Interviewer: The target is a nucleotidyltransferase domain-containing protein from a Spirochaetaceae bacterium, possibly just one domain of it: MSGDTTVVVSDEFRADVERAIEVLRSEGAKEIYVFGSIVEPESQRSPSDLDLAVSGLPPERFFHVHGVLLGELEHEFDLVDLDQDSRFVRALREWGTLERVG

The starting binder is this nanobody: EVQLVESGGGLVQAGESLRLSCAASGSTFSYRMQGWYRQPPGKQREGVAAIYRGGQEYYAESVKGRFAISKANAKNTVYLQMNSLRPEDTAVYYCKVEVKRNEYWGQGTQVTVSS

A model of the two together, with the target as the first chain:
């Protein structure tokens, strides 16, 4: 159950998603999502980035986790901490498409 | 290749302010991340503040409300405003940027806060 990817993710990004789940879980993250073009399979443009969002990650671990992912993922990525209070995060929670992967 | 030069460190008294600058080499880059880390004496390097693509800012809990990160894209420079400095902020401060999947670090600038 935990760590099982049930959302449709293109084969190109699957290994990166699985690795990101492993890293984020090991650092205490409770919920792990993908969003953006990777979850929009009818997009006219192929995704080039892996957009990740996380909740429950201890805030002091964010810098470390980002650095680990930078070294281990094959694709360019962005990591968003859903526990931050920002306009972007509020918009993402309210209007965005977040697909849980972990 | 990106070269980073930090400046603005020094010796200050507790309660005073410093502003660090990190200038990147000559060209404008599309950064995924620009930020500051520090290594206190006898401790491991730790994250302090960062701006990510999309404008999100992250701060270590110990510096929230005292430090502010900002950038001047036209000057290819990122800043760290450090207010209400405390002796425990004493460290070598490093600038870091990420371009695509590569990270680049400055040489560091010493900040010493005396009581």
């Amino acid at each position: 159950m935990s760590g099982d990817t049930t959302v449709v993710v293109s084969d190109e990004f699957r290994a990166d998603v699985e690795r990101a789940i492993e890293v984020l879980r090991s650092e205490g993250a409770k919920e792990i999502y993908v969003f953006g073009s990777i979850v929009e399979p009818e997009s006219q443009r192929s995704p080039s980035d892996l957009d990740l969002a996380v909740s429950g990650l201890p805030p002091e671990r964010f810098f470390h986790v980002h650095g680990v992912l930078l070294g281990e993922l094959e694709h360019e990525f962005d990591l968003v901490d859903l526990d931050q209070d920002s306009r972007f995060v509020r918009a993402l929670r309210e209007w965005g498409t977040l697909e849980r992967v972990g | 290749e990106v070269q980073l030069v930090e400046s603005g460190g020094g010796l200050v008294q507790a309660g005073e302010s410093l502003r660090l600058s990190c200038a990147a080499s000559g060209s404008t880059f599309s950064y995924r991340m620009q930020g500051w880390y520090r290594q206190p004496p006898g401790k491991q390097r730790e994250g302090v503040a960062a701006i990510y693509r999309g404008g999100q800012e992250y701060y270590a809990e110990s510096v929230k409300g005292r430090f502010a990160i900002s950038k001047a894209n036209a000057k290819n420079t990122v800043y760290l405003q450090m207010n209400s400095l405390r002796p425990e902020d004493t460290a070598v401060y490093y600038c870091k940027v990420e371009v695509k999947r590569n990270e680049y670090w400055g040489q560091g600038t010493q900040v010493t806060v005396s009581s």

How does it sit?

Designer: All structures and outcomes here are computed, and none has been checked by experiment. Numbering runs sequentially along each chain, without an antibody scheme. The binder's Arg32 in CDR1 and Arg53 in CDR2 face an acidic patch formed by the target's Asp49, Glu76 and Asp78. Framework Tyr37 and CDR2 cover the target's helical Phe62, Phe63 and His66, reaching over to Val80 and Phe88. CDR3 lies along the target's Leu70 and the loop from Leu73 to Glu76.

Interviewer: What does the first step, Y52R+K100N, do?

Designer: It is computed to be unfavorable. In CDR2, Tyr52 rests against the target's Phe62 and His66, whereas arginine turns to Asp78 for a salt bridge, and the binder's Arg53 loses its own bridge there. In CDR3, Asn100 only grazes the target's Glu76, which lysine leans on. Giving up aromatic packing may be the cost, but the swaps aren't separated.

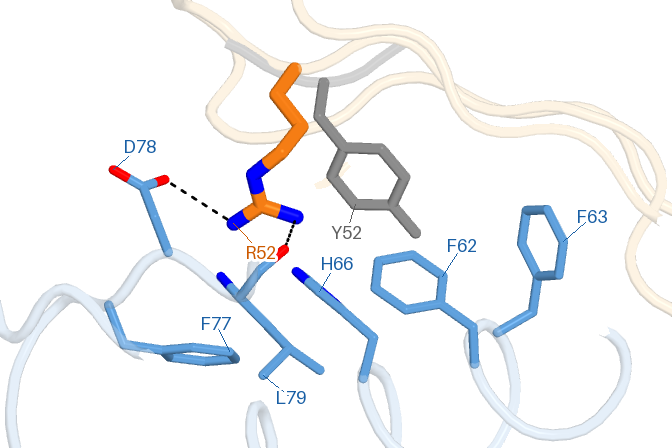
Y52R near the target's Phe62, His66 and Asp78, with the old side chain gray, the new one orange and target residues blue. The close-ups each come from a single predicted structure, whose polar contacts are dashed; the text goes by what most predictions agree on, which may be fewer bonds.

Interviewer: And Y58W, further along CDR2?

Designer: That is a far poorer predicted binder. Tyr58 fits among the target's Phe62, Asp81 and Gln84 and hydrogen-bonds to the Asp81 backbone. With tryptophan the nanobody cannot be placed reliably, perhaps because the larger ring doesn't fit.

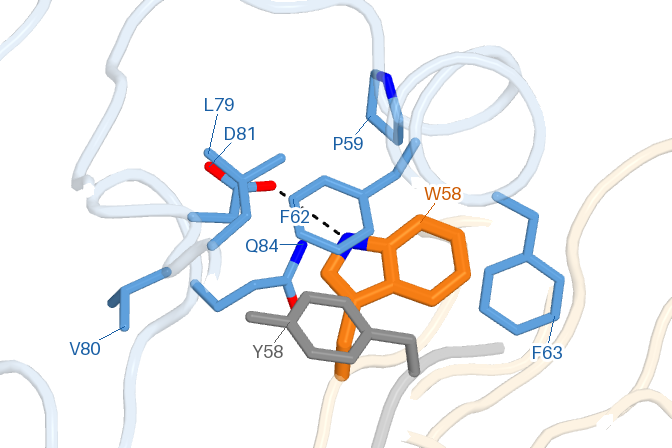
Y58W with the target's Phe62, Asp81 and Gln84.

Interviewer: What about R32P in CDR1?

Designer: It is expected to hurt. Arg32 forms salt bridges with the target's Asp49, Glu76 and Asp78 and a hydrogen bond to the Phe77 backbone. Proline, short and uncharged, can do neither. The binder's Arg53 picks up Glu76, but that apparently doesn't make up the loss.

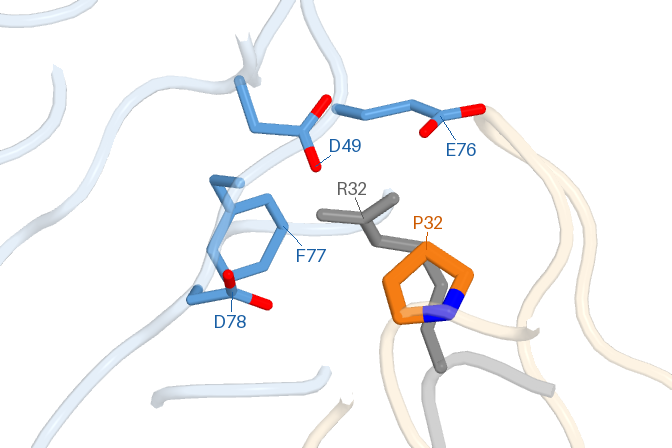
R32P beside the target's Asp49, Glu76, Phe77 and Asp78.

Interviewer: How does R101Y fare in CDR3?

Designer: The predicted effect is strongly negative. Arg101 lies along the target's Glu74, His75 and Glu76, hydrogen-bonding to the backbone of Leu73 and Glu74. The tyrosine variant has no trustworthy modelled arrangement. I infer that this acidic loop prefers a flexible, positive side chain to a rigid ring.

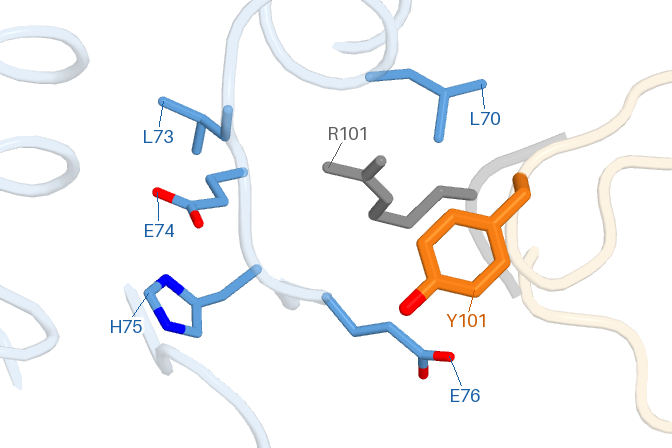
R101Y at the target's loop from Leu73 to Glu76.

Interviewer: And next door, K100R?

Designer: It is predicted to be harmless, with no real gain. Arginine keeps lysine's contact with the target's Glu76 and adds a salt bridge, but an extra ion pair need not improve an interface. The starting design remains the parent.

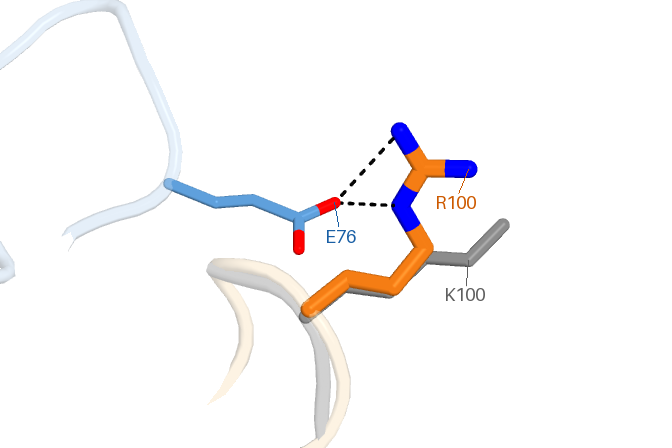
K100R next to the target's Glu76.

Interviewer: What happens with A50R+K100Y?

Designer: The pair is predicted to be very harmful. In the parent, CDR2's Ala50 touches the target's Phe63 and Lys100 touches Glu76. The variant finds no dependable position, so there are no new contacts to read. A long, charged arginine might crowd Phe63, though either swap could be responsible.

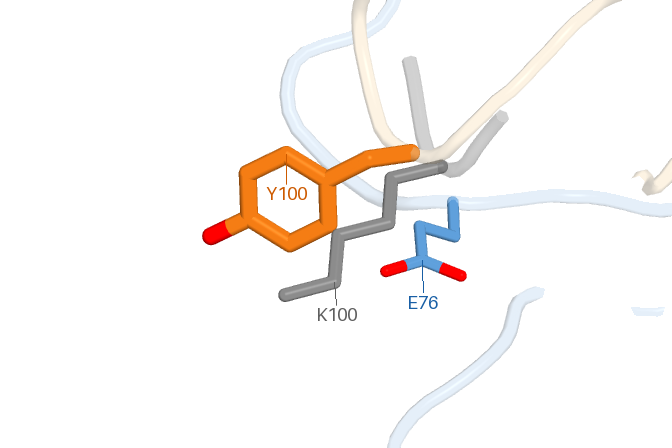
K100Y near the target's Glu76, with the variant laid onto the parent's pose.

Interviewer: What does R101K give?

Designer: A better predicted binder, which becomes the parent. Lysine keeps the positive charge and the hydrogen bond to the target's Leu73 backbone, but trades Glu74 for Leu70, touching it and bonding to its backbone. The slimmer tip may fit better among the carbonyls where the helix ends.

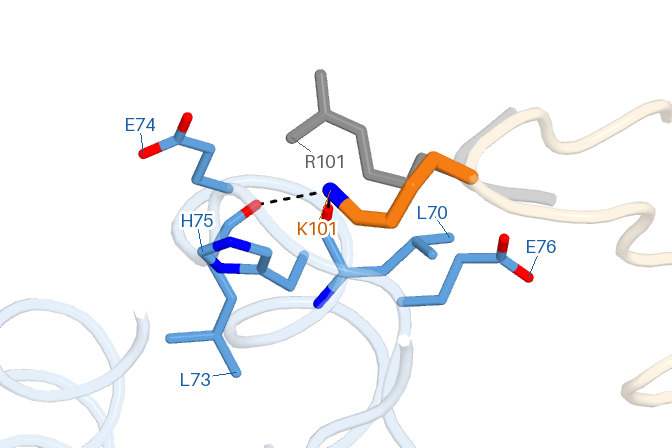
R101K among the target's Leu70, Leu73, Glu74, His75 and Glu76.

Interviewer: Staying in CDR3, what about E98M?

Designer: It is expected to hurt badly. Glu98 hydrogen-bonds to the target's His66 and rests on Leu70. Methionine touches both but makes no such bond. That is the visible loss, although the contacts alone don't establish why the drop is so large.

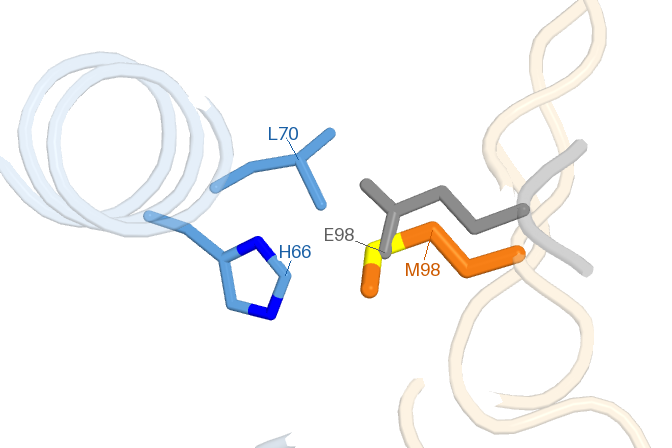
E98M against the target's His66 and Leu70.

Interviewer: And G54Y in CDR2?

Designer: This swap is computed to be favorable and is carried forward. Glycine has no lasting contact with the target. Tyrosine settles against its Phe35, Asp78, Val80 and Phe88 and hydrogen-bonds to Asp51. A ring with a hydroxyl seems well matched to this unused, hydrophobic patch with acidic edges. The binder's Glu57 backbone also gains a hydrogen bond to the target's Gln84.

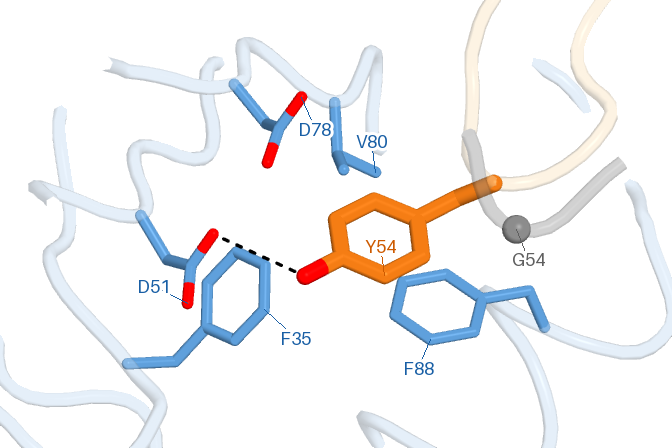
Tyr54 from G54Y among the target's Phe35, Asp51, Asp78, Val80 and Phe88.

Interviewer: How about A50Y?

Designer: Its predicted effect is sharply negative. Tyrosine meets only the target's Phe63, as alanine already does, while the binder's Lys101 loses touch with the target's His75. Probably there is little room here, and the bulk disturbs how the nanobody sits.

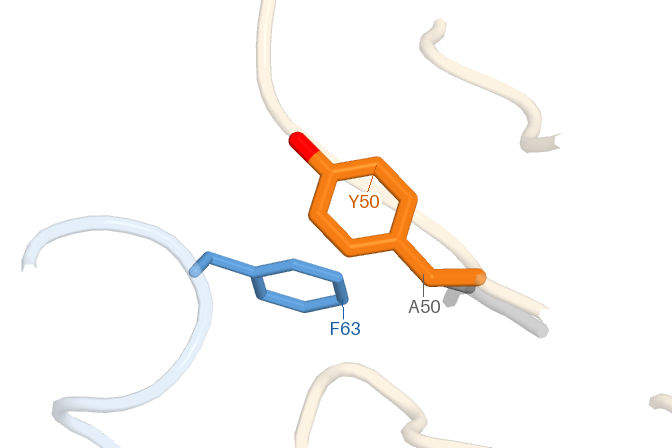
A50Y facing the target's Phe63.

Interviewer: What comes of R32W+A50V?

Designer: A much poorer predicted binder. Tryptophan lies against the target's Asp49 and Glu76 but forms none of arginine's salt bridges. Valine still touches the target's Phe63, with more bulk than alanine. Lost charge and crowding are both plausible, and their shares are unknown.

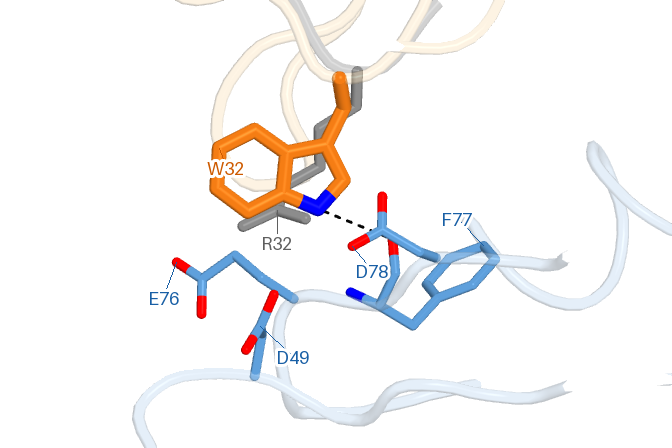
R32W by the target's Asp49, Glu76, Phe77 and Asp78.

Interviewer: And E98I+K100G?

Designer: Together they are predicted to be helpful, giving a new parent. Ile98 keeps contact with the target's Leu70 and gives up the hydrogen bond to His66, so that bond is dispensable here and may not explain the methionine result. Gly100 merely brushes the target's Leu70 and Glu76, and the binder's Arg53 now rests against Asp78. Branched isoleucine may suit the leucine, or glycine may relax CDR3. Neither can be credited alone.

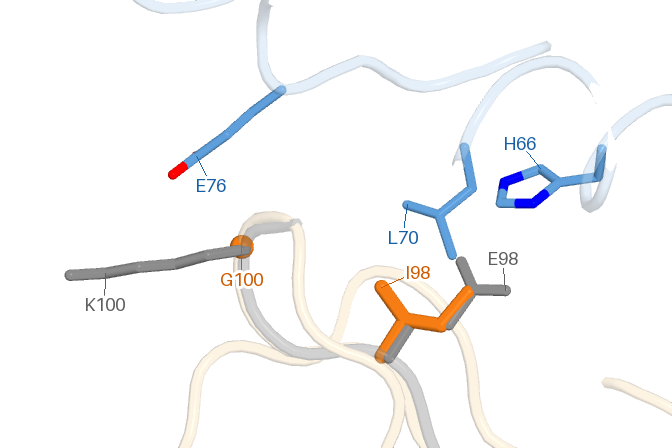
E98I+K100G near the target's His66, Leu70 and Glu76.

Interviewer: Back in CDR2, what does E57I do?

Designer: The predicted effect is neutral, and the parent stays. This position hydrogen-bonds to the target's Gln84 through its backbone, which isoleucine does too. That is probably why the side chain matters little.

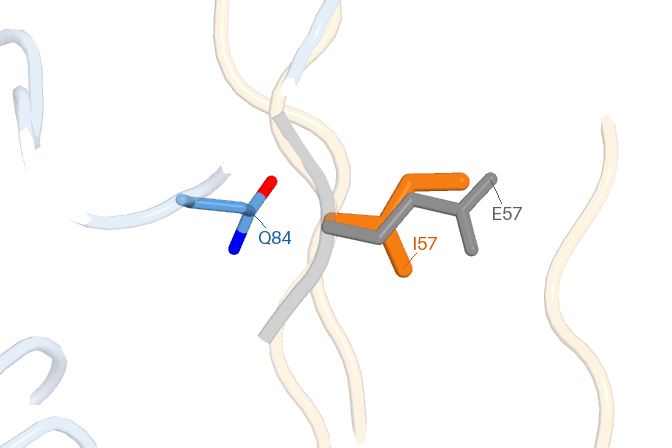
E57I beside the target's Gln84.

Interviewer: What about its neighbors, Q56V+Y58E?

Designer: The pair is expected to help, and both swaps join the parent. By now Gln56 hydrogen-bonds to the backbone of the target's Asp81 and Gln84; valine instead nestles against Gln84 and Phe88. Glu58 keeps tyrosine's contacts with the target's Phe62, Phe63 and Asp81 and adds Pro59 and Gln84, but loses a hydrogen bond to Asp81 and puts like charges close together. The binder's Glu61 reaches the target's Pro59, while Ala50 leaves Phe63 and Glu57 loses its bond to Gln84. Better packing may outweigh these costs, though the contacts don't fully explain the gain or assign it to one swap.

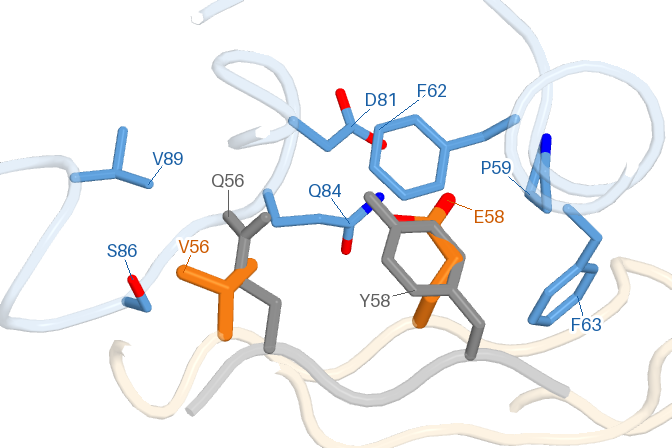
Q56V+Y58E with the target's Pro59, Phe62, Phe63, Asp81 and Gln84.

Interviewer: And Y52W?

Designer: It is computed to make little difference and isn't kept. Tryptophan covers the target's Phe62 and His66 as tyrosine does and extends to Phe63, which the binder's Ala50 also touches again. Either ring seems to serve.

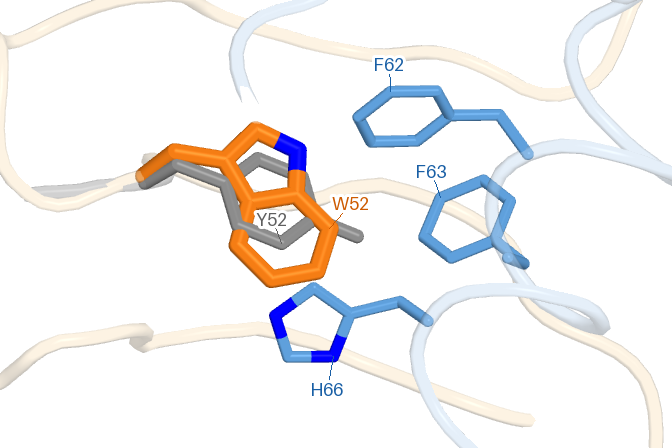
Y52W against the target's Phe62, Phe63 and His66.

Interviewer: How does R32I+Y54R turn out?

Designer: It is computed to be highly unfavorable. Ile32 only skims the target and loses the salt bridges to Asp49, Glu76 and Asp78. Arg54 makes bridges to the target's Asp51 and Asp78, but gives up tyrosine's contacts with Phe35 and Val80. Moving the positive charge apparently fails to replace what the two original residues provide.

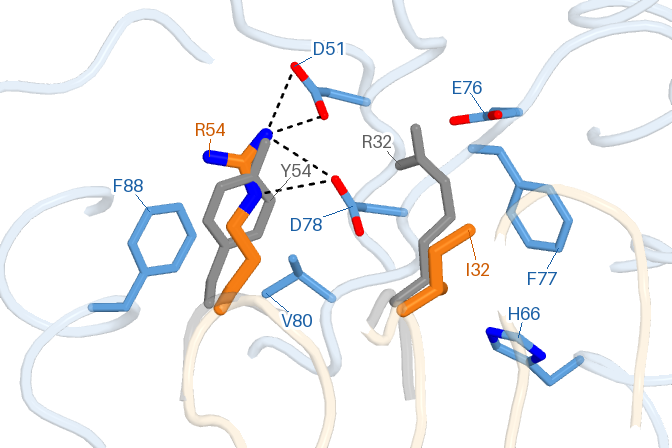
R32I+Y54R around the target's Asp51, Glu76, Asp78, Val80 and Phe88.

Interviewer: And Y59F, at the end of CDR2?

Designer: It is predicted to be harmless but no improvement, so the parent stands. Both rings make only glancing contact with the target's Pro59 and Phe63, and the hydroxyl seems to do little there.

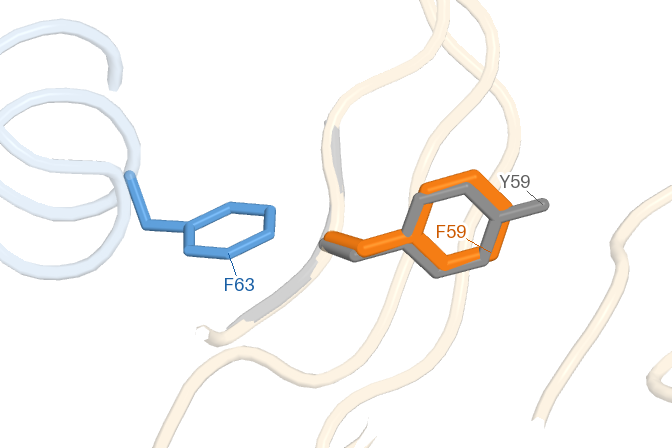
Y59F near the target's Phe63.

Interviewer: Which design is best overall?

Designer: The one carrying G54Y+Q56V+Y58E+E98I+K100G+R101K. It is a far better predicted binder than the start, with a confidently modelled interface. Its sequence is: EVQLVESGGGLVQAGESLRLSCAASGSTFSYRMQGWYRQPPGKQREGVAAIYRYGVEEYAESVKGRFAISKANAKNTVYLQMNSLRPEDTAVYYCKVIVGKNEYWGQGTQVTVSS

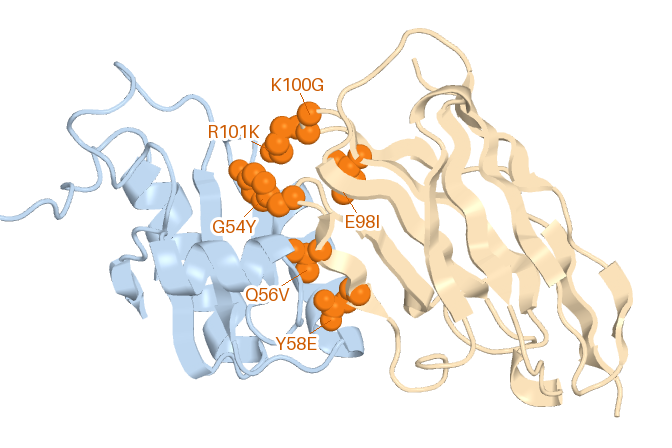
The final complex, with the target pale blue, the binder pale orange and side chains that differ from the start as orange spheres.

Interviewer: So what does this target want from a binder?

Designer: The predictions favor positive charge against its acidic patch, supplied by the binder's Arg32 and Arg53. They favor aromatic rings on its hydrophobic surfaces: tyrosine or tryptophan at binder position 52 over Phe62 and His66, and tyrosine at 54, reaching Phe35, Val80 and Phe88 while bonding to Asp51. Around the target's Leu70, they prefer lysine at binder position 101, along with the pairing of Ile98 and Gly100. The binder's Val56 and Glu58 are likewise favored as a pair, while positions 57 and 59 tolerate the swaps tried.

They argue against replacing Arg32, enlarging Ala50, or placing tryptophan at 58, methionine at 98 or tyrosine at 101. They also give no support to trading the rings at 52 and 54 for extra salt bridges, though those swaps only appear alongside others.